# Fitting a nanobody to the β-strands of CopZ

A surface built largely from β-strands poses an awkward chemical problem. It offers little depth for burying a side chain, and its small nonpolar residues lie among polar and charged ones. A binder must cover the nonpolar patches while compensating any polar group that it takes out of water. Here the surface belongs to the copper chaperone CopZ from Micrococcales, and the binder is a nanobody of 116 residues. All structures and outcomes below are computed predictions, and none has been confirmed by experiment.

Target sequence: MTTVTTLNVTGMTCGHCASAVTSELKALDDVQDVSVELHAGGTSRVAVVSKLPLTEAPLRDAVDEAGYAVESVEVLENAVAAESSAQAPARQATHTLPIVEK

Starting nanobody: QVQLVESGGGLVQPGGRLRLSCAASGFTSPILVMQWYRQSPGTERELVAAIFSSSGKIDYGDSVKGRFTISRDNAKTTVYLEMNSLKPEDTATYYCSAITLYGNYWGRGTQVTVSS

Computed backbone of the complex, before any changes:
Amino acid sequence: MTTVTTLNVTGMTCGHCASAVTSELKALDDVQDVSVELHAGGTSRVAVVSKLPLTEAPLRDAVDEAGYAVESVEVLENAVAAESSAQAPARQATHTLPIVEK
Amino acid sequence: QVQLVESGGGLVQPGGRLRLSCAASGFTSPILVMQWYRQSPGTERELVAAIFSSSGKIDYGDSVKGRFTISRDNAKTTVYLEMNSLKPEDTATYYCSAITLYGNYWGRGTQVTVSS
């Protein structure tokens, strides 16, 4: 089952910032893909895709190594992904769970 | 309006071929993963294939590896499943799935039946 961990990252201003963060995160074991929604001057969203749940500390360390700070972490729960719904996936997205610190 | 629309299912003989399509529309956030799952009555949904949007990495379920191929169009809004060497055990409802930062989205499914 595919898991997405979203990192809310401050300090990113350009594509080079996004590339640096992506490179550090992809170097971690268990990371399948990384996608960055860049919001220069604000908080950017970094999606880390994996087959297994990830622990928060290595993710924060990777972003720190790239030179930026993780403001918060959000995890898309497997229980939400396990429910089959053709009609209301957005309902699951609006039921955002608290950030889980390890 | 977020929509995933599967098409291309049908009845086919063993050893036959089918191509499934899944058209994604209405997404306001980037799709991170597009996937095919299948389910037969009385069983759990089984991963068939996944394609990861940023890396282009592809993953296949063990039972279909070497027979099925996942691909996507240049716009990355339509994903395909080429099914070759079909067997009766491939009979199932095939579901398209897309994952974003905000949730896991599913289509209604398309039926594939492999029978003489």
């Amino acid at each position: 089952m595919t898991t997405v961990t979203t990192l809310n990252v401050t300090g990113m201003t350009c594509g080079h910032c996004a590339s640096a963060v992506t490179s550090e995160l992809k170097a971690l074991d268990d990371v399948q893909d990384v996608s960055v929604e860049l919001h220069a001057g604000g908080t950017s969203r970094v999606a880390v895709v994996s087959k297994l749940p990830l622990t928060e500390a290595p993710l924060r360390d990777a972003v720190d190594e790239a030179g930026y700070a993780v403001e918060s972490v959000e995890v898309l729960e497997n229980a939400v992904a396990a429910e089959s719904s053709a009609q209301a996936p957005a309902r699951q997205a609006t039921h955002t769970l608290p950030i889980v610190e390890k | 309006q977020v929509q995933l629309v599967e098409s291309g299912g049908g009845l086919v003989q063993p050893g036959g071929r089918l191509r499934l399509s899944c058209a994604a529309s209405g997404f306001t956030s980037p799709i991170l993963v597009m996937q095919w799952y299948r389910q037969s009555p009385g069983t759990e949904r089984e991963l068939v294939a996944a394609i990861f949007s940023s890396s282009g990495k592809i993953d296949y379920g063990d039972s279909v590896k070497g027979r099925f191929t996942i691909s996507r169009d240049n716009a990355k809004t339509t994903v395909y499943l080429e099914m070759n060497s079909l067997k009766p055990e491939d009979t199932a409802t095939y579901y398209c799935s897309a994952i974003t930062l905000y949730g896991n989205y599913w289509g209604r499914g398309t039926q594939v039946t492999v029978s003489s």

Residues are numbered sequentially along each chain, without an antibody numbering scheme. In the starting model, the nanobody's CDR1 loop meets target T2, V4, A47 and V49. CDR2 lies against target Q32, D33, V34, V49 and K51, while CDR3 reaches target T2, T6, E37, R45 and A47. Each step mutates the template, meaning the best design so far, and is judged against it. Mutations always refer to the binder.

## Step 1: F52H

In terms of binding the target, F52H presumably makes the binder inferior to the template. In CDR2, the phenyl ring of F52 rests against target Q32, D33 and V49. Histidine is also flat, but it is smaller and more polar, and the variant cannot be placed reliably on the target. A likely reason is that imidazole covers the nonpolar V49 less well and costs more to remove from water.

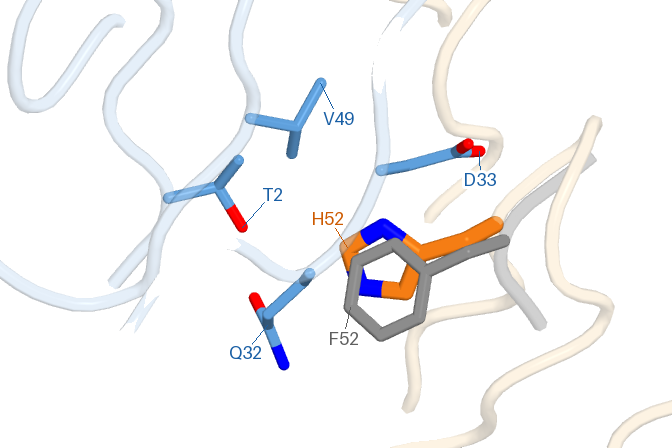
F52H beside target T2, Q32, D33 and V49, with the old side chain gray, the new one orange and target residues blue. Dashes in these pictures mark polar contacts in a single prediction; the text follows the consensus of the predictions, so the two can differ.

## Step 2: D59E+Y102E

The predicted result of D59E+Y102E is a neutral change. Binder D59 in CDR2 forms a salt bridge with target K51, and Y102 in CDR3 only grazes target R45. Glutamate preserves the charge at 59 and could in principle complement the arginine from 102. The variant's pose is too uncertain to show either pairing, however, and the template is retained.

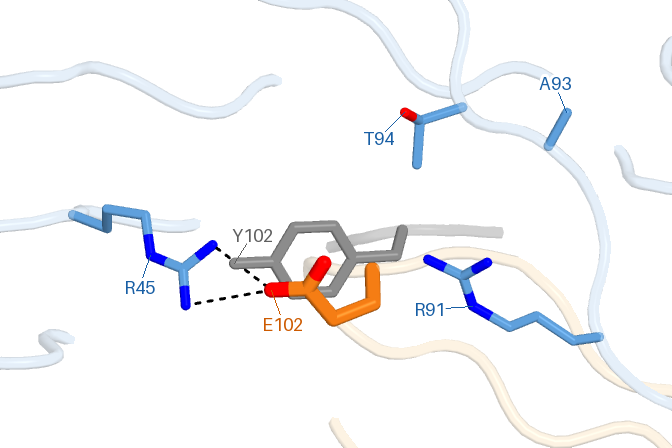
Y102E with target R45, R91, A93 and T94.

## Step 3: V33Q+K57T

V33Q+K57T probably impairs binding. In the template, V33 of CDR1 makes a nonpolar contact with target V49, and K57 of CDR2 hydrogen-bonds to target Q32. Glutamine brings a polar amide to the first site, while threonine may be too short for the second. No dependable pose emerges, and either mutation could be responsible.

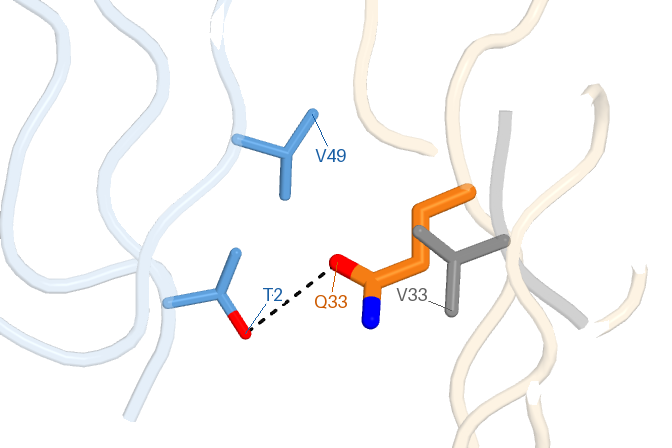
V33Q with target T2 and V49.

## Step 4: S53T

Variant S53T is predicted to preserve affinity. Serine and threonine at this CDR2 position both merely brush target D33, so the added methyl group seems to have little to do. The pose shifts, bringing binder I99 against target V4 and taking binder L32 off target A47. The starting design remains the template.

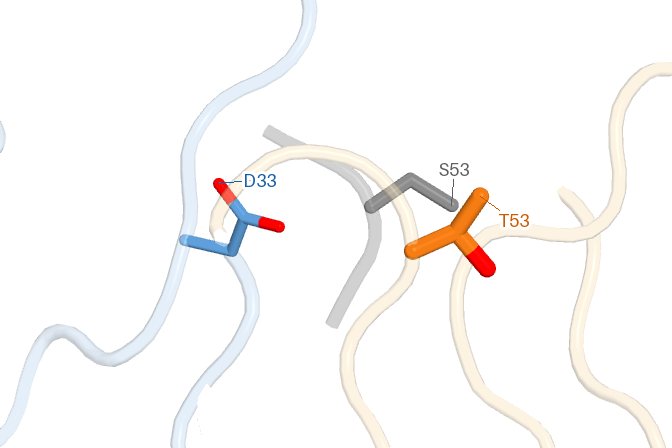
S53T next to target D33.

## Step 5: D59G+Y105D

D59G+Y105D presumably leaves the binder a poorer partner than the template. Glycine removes the carboxylate that pairs with target K51, and aspartate replaces a CDR3 tyrosine that has no persistent target contact. The model cannot settle on a pose. Losing the salt bridge is a plausible cause, but an effect of the new charge at 105 cannot be excluded.

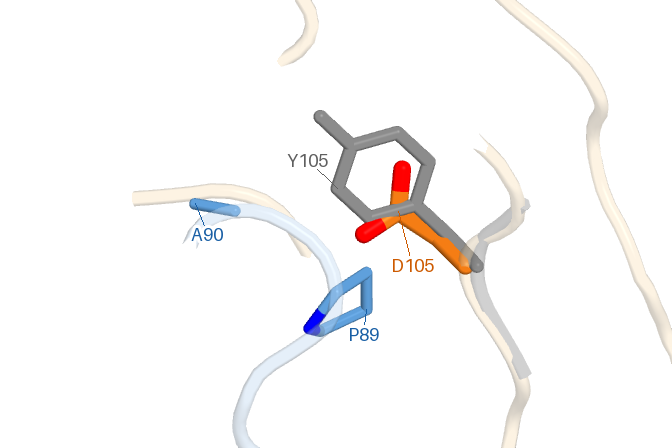
Y105D near target P89 and A90, with the variant laid onto the earlier design's pose.

## Step 6: L101F+G103M

For L101F+G103M, the prediction is an improvement. Both mutations lie in CDR3. L101 contacts target T6, E37, R45 and A47, whereas F101 leaves T6, keeps the others and extends to S35 and V36. Its backbone also hydrogen-bonds to target R45. A broad ring may suit this patch because it can lie across the nonpolar stems of long charged side chains. G103 scarcely reaches target L76, but M103 lies against target E77, N78 and A79.

As the pose adjusts, binder L4 meets target A81, binder L32 moves from target A47 to S35, and framework Y37 hydrogen-bonds to the backbone of target T2. Binder I99 loses contact with T2. The credit cannot be divided between the mutations, and both enter the template.

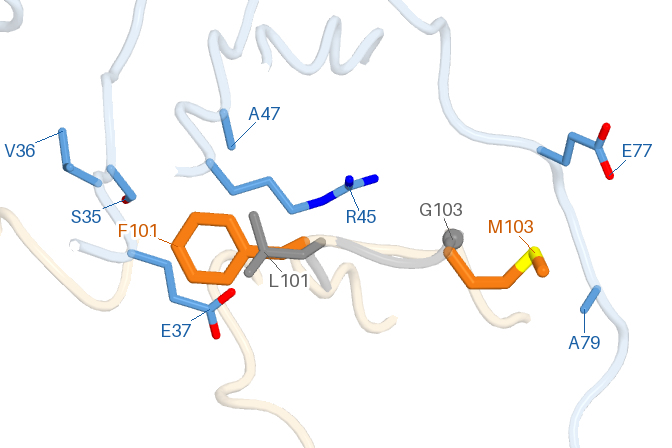
L101F+G103M with target S35, V36, E37, R45, A47, E77 and A79, the old binder laid onto the new pose.

## Step 7: Q35L

Q35L probably weakens binding. The amide of binder Q35, at the end of CDR1, hydrogen-bonds to target T2. Leucine still touches that threonine but cannot form the bond. The pose shifts, and the newly acquired contacts of binder L4, L32 and Y37 disappear. This suggests that a directional polar interaction here helps to position the whole nanobody.

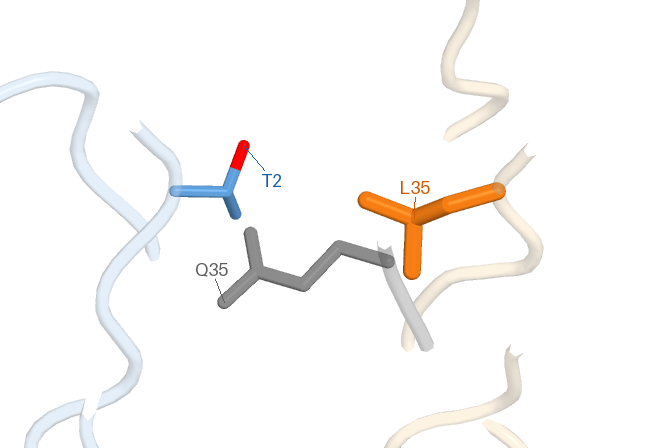
Q35L beside target T2.

## Step 8: L32Y+V33F

Variant L32Y+V33F is predicted to lower affinity sharply. Binder L32 sits against target S35, and binder V33 against target V49. With aromatic rings at both of these adjacent CDR1 positions, no reliable complex is obtained. The added bulk may not fit between the loop and the target's strands, although the pair does not reveal which ring is at fault.

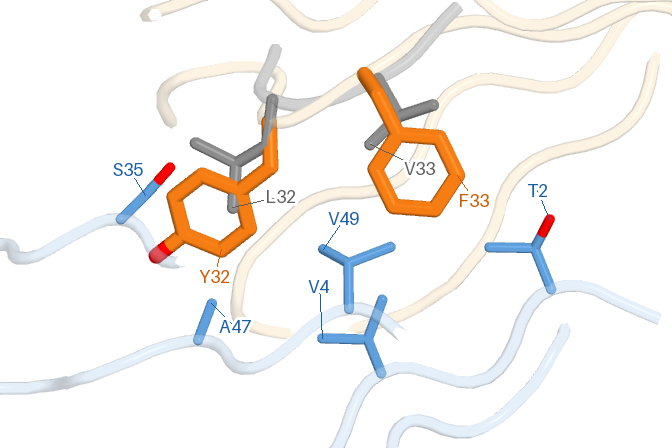
L32Y+V33F with target T2, V4, S35, A47 and V49, the variant laid onto the earlier design's pose.

## Step 9: L32F+F52E+S54Y

L32F+F52E+S54Y presumably makes the binder far inferior to the template. It enlarges L32 beside target S35 and puts a ring in place of S54, which lightly touches target D33, V34 and S35. It also exchanges the F52 ring for a carboxylate near the acidic target D33 and nonpolar V49. The pose becomes indeterminate. Charge repulsion and lost packing at 52 would agree with step 1, but crowding at the other sites could contribute.

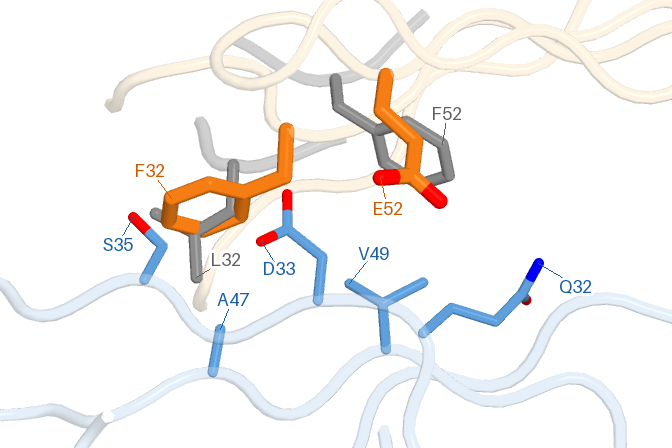
F52E and L32F with target Q32, D33, S35, A47 and V49.

## Step 10: P30R+S54A+I99F

The computed verdict on P30R+S54A+I99F is an improvement. In CDR1, P30 only skims target E37, whereas the long arginine reaches the backbone of target V36 and hydrogen-bonds to it. In CDR2, A54 forms a backbone hydrogen bond to target D33 where serine made only glancing contacts. In CDR3, I99 touches target V4, while the larger F99 spreads over T2, V4, L76 and N78, a patch with nonpolar surface suited to a ring.

In the shifted pose, binder Q35 sits closer against target T2 and binder S55 gains a hydrogen bond to target D33. The contacts of binder L4 with target A81 and binder M103 with target E77 are lost, as is the bond from binder Y37 to target T2. All three mutations are carried forward, with their individual contributions unresolved.

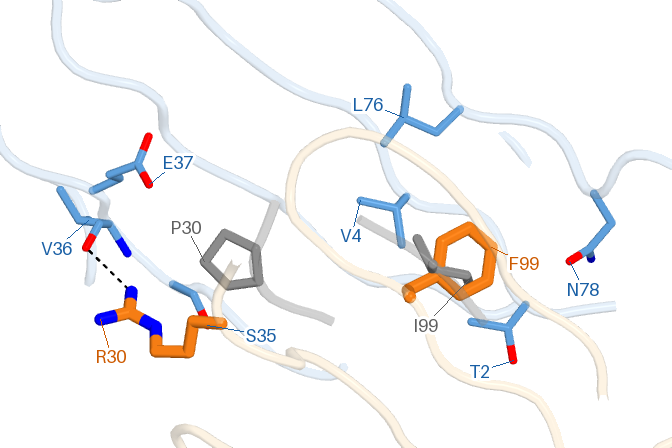
I99F and P30R with target T2, V4, S35, V36, E37, L76 and N78.

## Step 11: S55A+N104Y

S55A+N104Y is expected to impair binding. S55 in CDR2 hydrogen-bonds to target D33 through both backbone and hydroxyl, and alanine keeps only a faint contact. In CDR3, tyrosine trades the hydrogen bond between N104 and target N78 for packing against E77 and N78 and a bond to the backbone of A79. The pose shifts, with binder F101 gaining target V46 and binder Y102 losing a hydrogen bond to target E37. The new contacts may fail to repay the loss at D33, though neither mutation is tested alone.

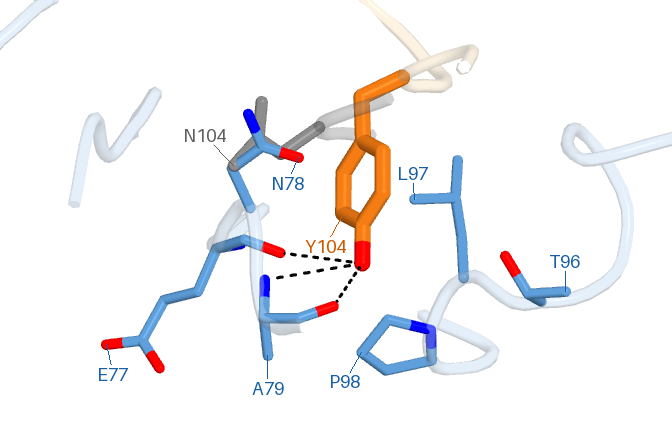
N104Y with target E77, N78, A79, T96, L97 and P98.

## Step 12: N104G

Variant N104G is predicted to enhance affinity greatly. The asparagine's hydrogen bond to target N78 gives way to backbone-to-backbone bonds between G104 and target E77 and A79. Glycine has no side chain and can adopt backbone angles that other residues resist, which probably lets CDR3 pair closely with the target's main chain.

The pose shifts, restoring a hydrogen bond from binder Y37 to target T2, while binder V33 draws away from target V49 and binder F99 from T2. Because this mutation is made alone, the gain can be assigned to it, and it joins the template.

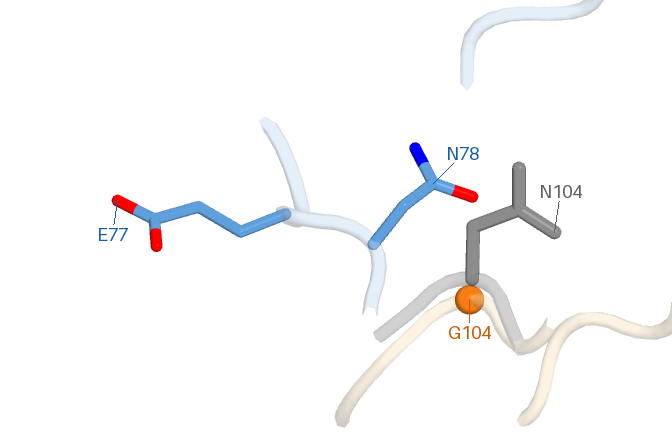
N104G with target E77 and N78, the old binder laid onto the new pose.

## Step 13: F52L+S55A+Y105S

As a partner for the target, F52L+S55A+Y105S presumably falls far below the template. L52 keeps target Q32 and V49 but no longer covers D33, and A55 loses the serine's hydrogen bonds to that aspartate. Y105 now rests on target A81, whereas S105 only brushes A79.

In the altered pose, binder L32 and V33 regain target S35 and V49, but binder R30 and A54 lose their bonds to target V36 and D33. The collective release of D33 is a likely contributor to the decline.

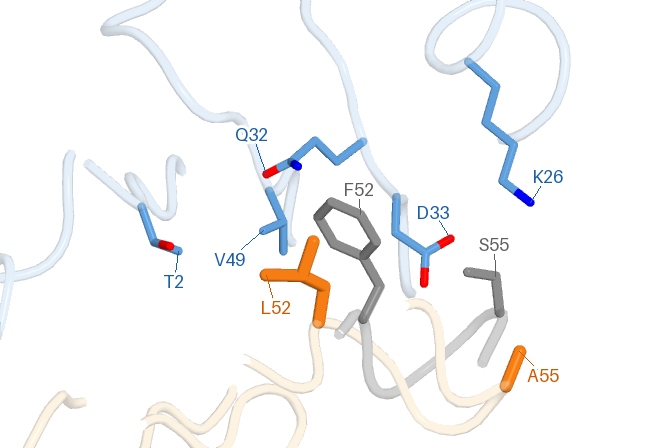
F52L and S55A with target T2, K26, Q32, D33 and V49.

## Step 14: S55R+F101Y+M103G

The prediction for S55R+F101Y+M103G is a large setback. Arginine at 55 gives up the bonds to target D33 and brings a positive charge close to target K26. Binder R30 and A54 also lose their hydrogen bonds. Y101 retains the packing of phenylalanine, exchanging the bond to target R45 for bonds to T6 and the backbone of E37. M103 touches the target only lightly in this template, so glycine removes little visible contact. The disruption around 55 is the most plausible cause, but it is not isolated.

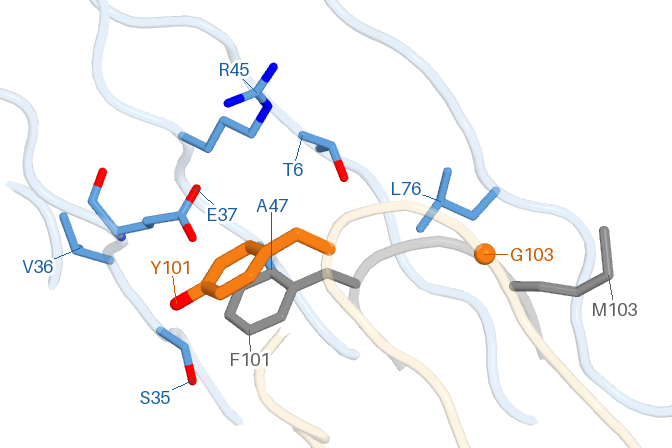
F101Y and M103G with target T6, S35, V36, E37, R45, A47 and L76.

## Step 15: K57Q

K57Q probably makes no difference to binding. Although binder K57 hydrogen-bonds to target Q32 in the starting model, it now makes only marginal contact, and glutamine does the same. The positive charge appears dispensable in this pose. The template keeps its lysine.

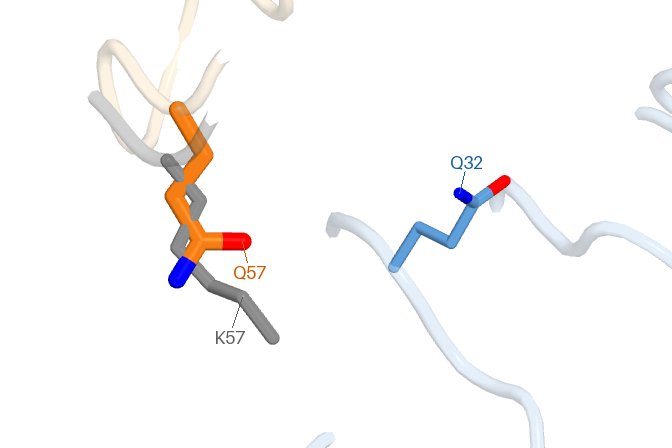
K57Q near target Q32.

## Step 16: L32V+T100R+Y105I

Variant L32V+T100R+Y105I is predicted to lower affinity. V32 settles against target S35 and A47, which leucine only grazes in the template. In CDR3, R100 remains as peripheral as threonine, skimming target V4 and L76, while I105 gives up the tyrosine's contact with target A81 for slight ones with T94 and H95.

The pose shifts, adding contacts from binder A54, F99 and F101 to target S35, T2 and T6, respectively. However, F101 loses target V36 and its bond to target R45, and binder Y102 loses its bond to target E37. These CDR3 losses may outweigh the gains.

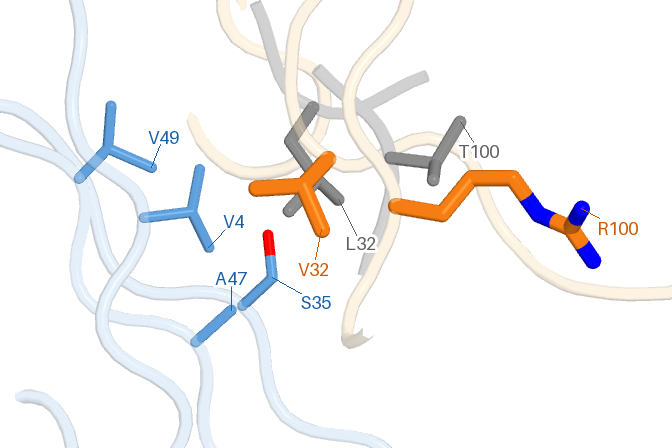
L32V and T100R with target V4, S35, A47 and V49.

## Step 17: S29F+V33P+F99L

S29F+V33P+F99L presumably yields a much weaker binder than the template. In CDR1, S29 and V33 only lightly touch target E37 and V49, but phenylalanine adds bulk, and proline removes a backbone NH and constrains the chain. Leucine at 99 shrinks the side chain covering target V4 and L76. With no trustworthy pose, a distorted CDR1 cannot be distinguished from lost CDR3 packing.

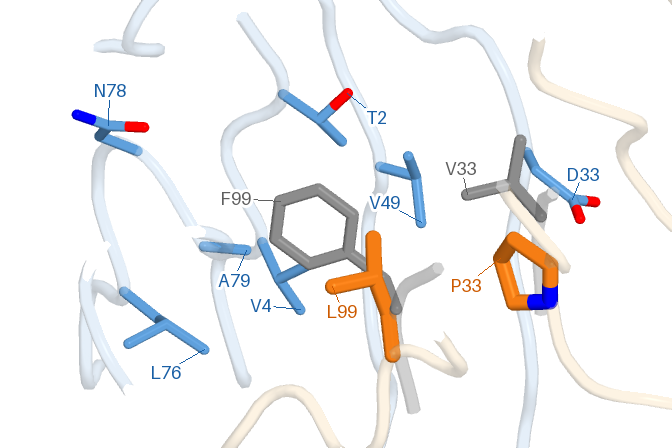
F99L and V33P with target T2, V4, D33, V49, L76, N78 and A79.

## Step 18: A54K

In the model, A54K amounts to a setback. Lysine might seem a natural partner for target D33, yet it forms no salt bridge and simply retains the backbone hydrogen bond that alanine makes. Meanwhile, binder S55 loses its side-chain bond to D33. The long side chain probably disturbs the local fit of CDR2.

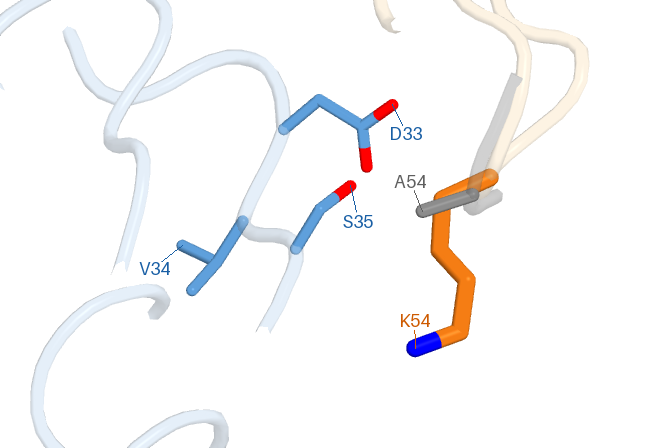
A54K with target D33, V34 and S35.

## Step 19: F52S

F52S probably impairs binding severely. Serine still touches target D33 but leaves Q32 and V49 uncovered. The pose shifts, and although binder W106 gains target V80, hydrogen bonds are lost from binder Y37 to target T2, binder D59 to target Q32, and binder G104 to target E77. The phenyl ring thus seems to support the orientation of the whole interface.

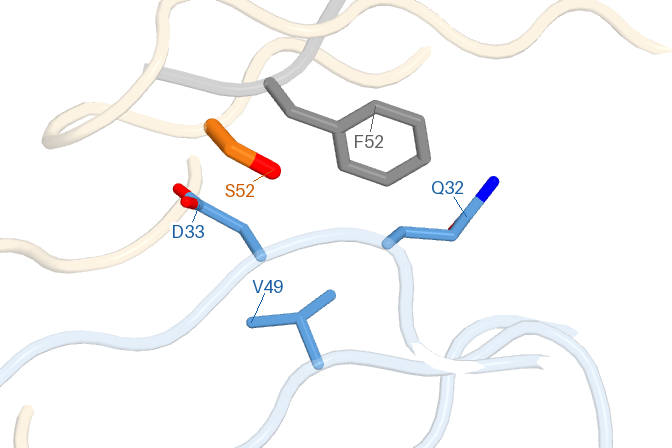
F52S with target Q32, D33 and V49.

## The resulting design

The best design is the template established in step 12, carrying P30R+S54A+I99F+L101F+G103M+N104G. Its predicted binding is far better than that of the starting nanobody, and its interface is modelled with confidence.

Final sequence: QVQLVESGGGLVQPGGRLRLSCAASGFTSRILVMQWYRQSPGTERELVAAIFSASGKIDYGDSVKGRFTISRDNAKTTVYLEMNSLKPEDTATYYCSAFTFYMGYWGRGTQVTVSS

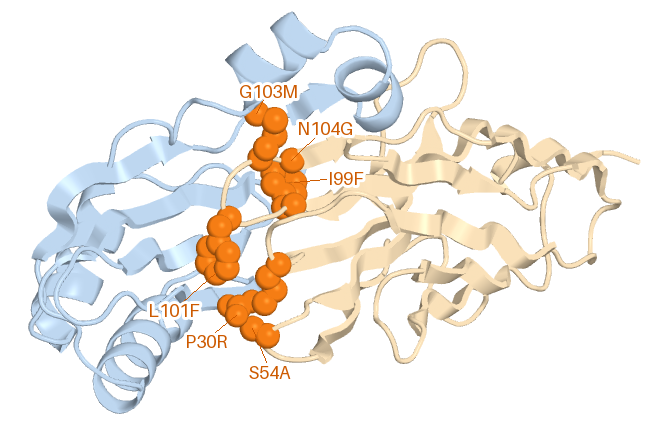
The final complex, with the target pale blue, the binder pale orange and the side chains that differ from the start shown as orange spheres.

## What this target wants from a binder

The predictions favor aromatic rings on the exposed strands. Binder F52 covers target Q32, D33 and V49, and every replacement tried fares worse, including histidine and serine on their own. Binder F99 covers target V4 and L76, and F101 spans target S35, V36, E37, R45 and A47, although both enter only alongside other mutations.

Around these rings, the models favor well-placed hydrogen bonds. Target T2 is met by binder Q35 and Y37, and target D33 by the small CDR2 residues A54 and S55. Binder R30 bonds to the backbone of target V36, binder Y102 to target E37, and binder D59 to target Q32 while also pairing with target K51. At 104 the preference is for glycine, whose backbone pairs with target E77 and A79. Binder Y105 rests on target A81, and W106 extends the backbone pairing to A79 and A81.

Threonine at 53 and glutamine at 57 appear tolerated. The predictions argue against a smaller or polar residue at 52, leucine at 35 and lysine at 54. Less directly, since the evidence comes from combined mutations, they also discourage aromatic bulk at 32 and 33, proline at 33, and any loss of the serine at 55, including a positive charge that would face target K26.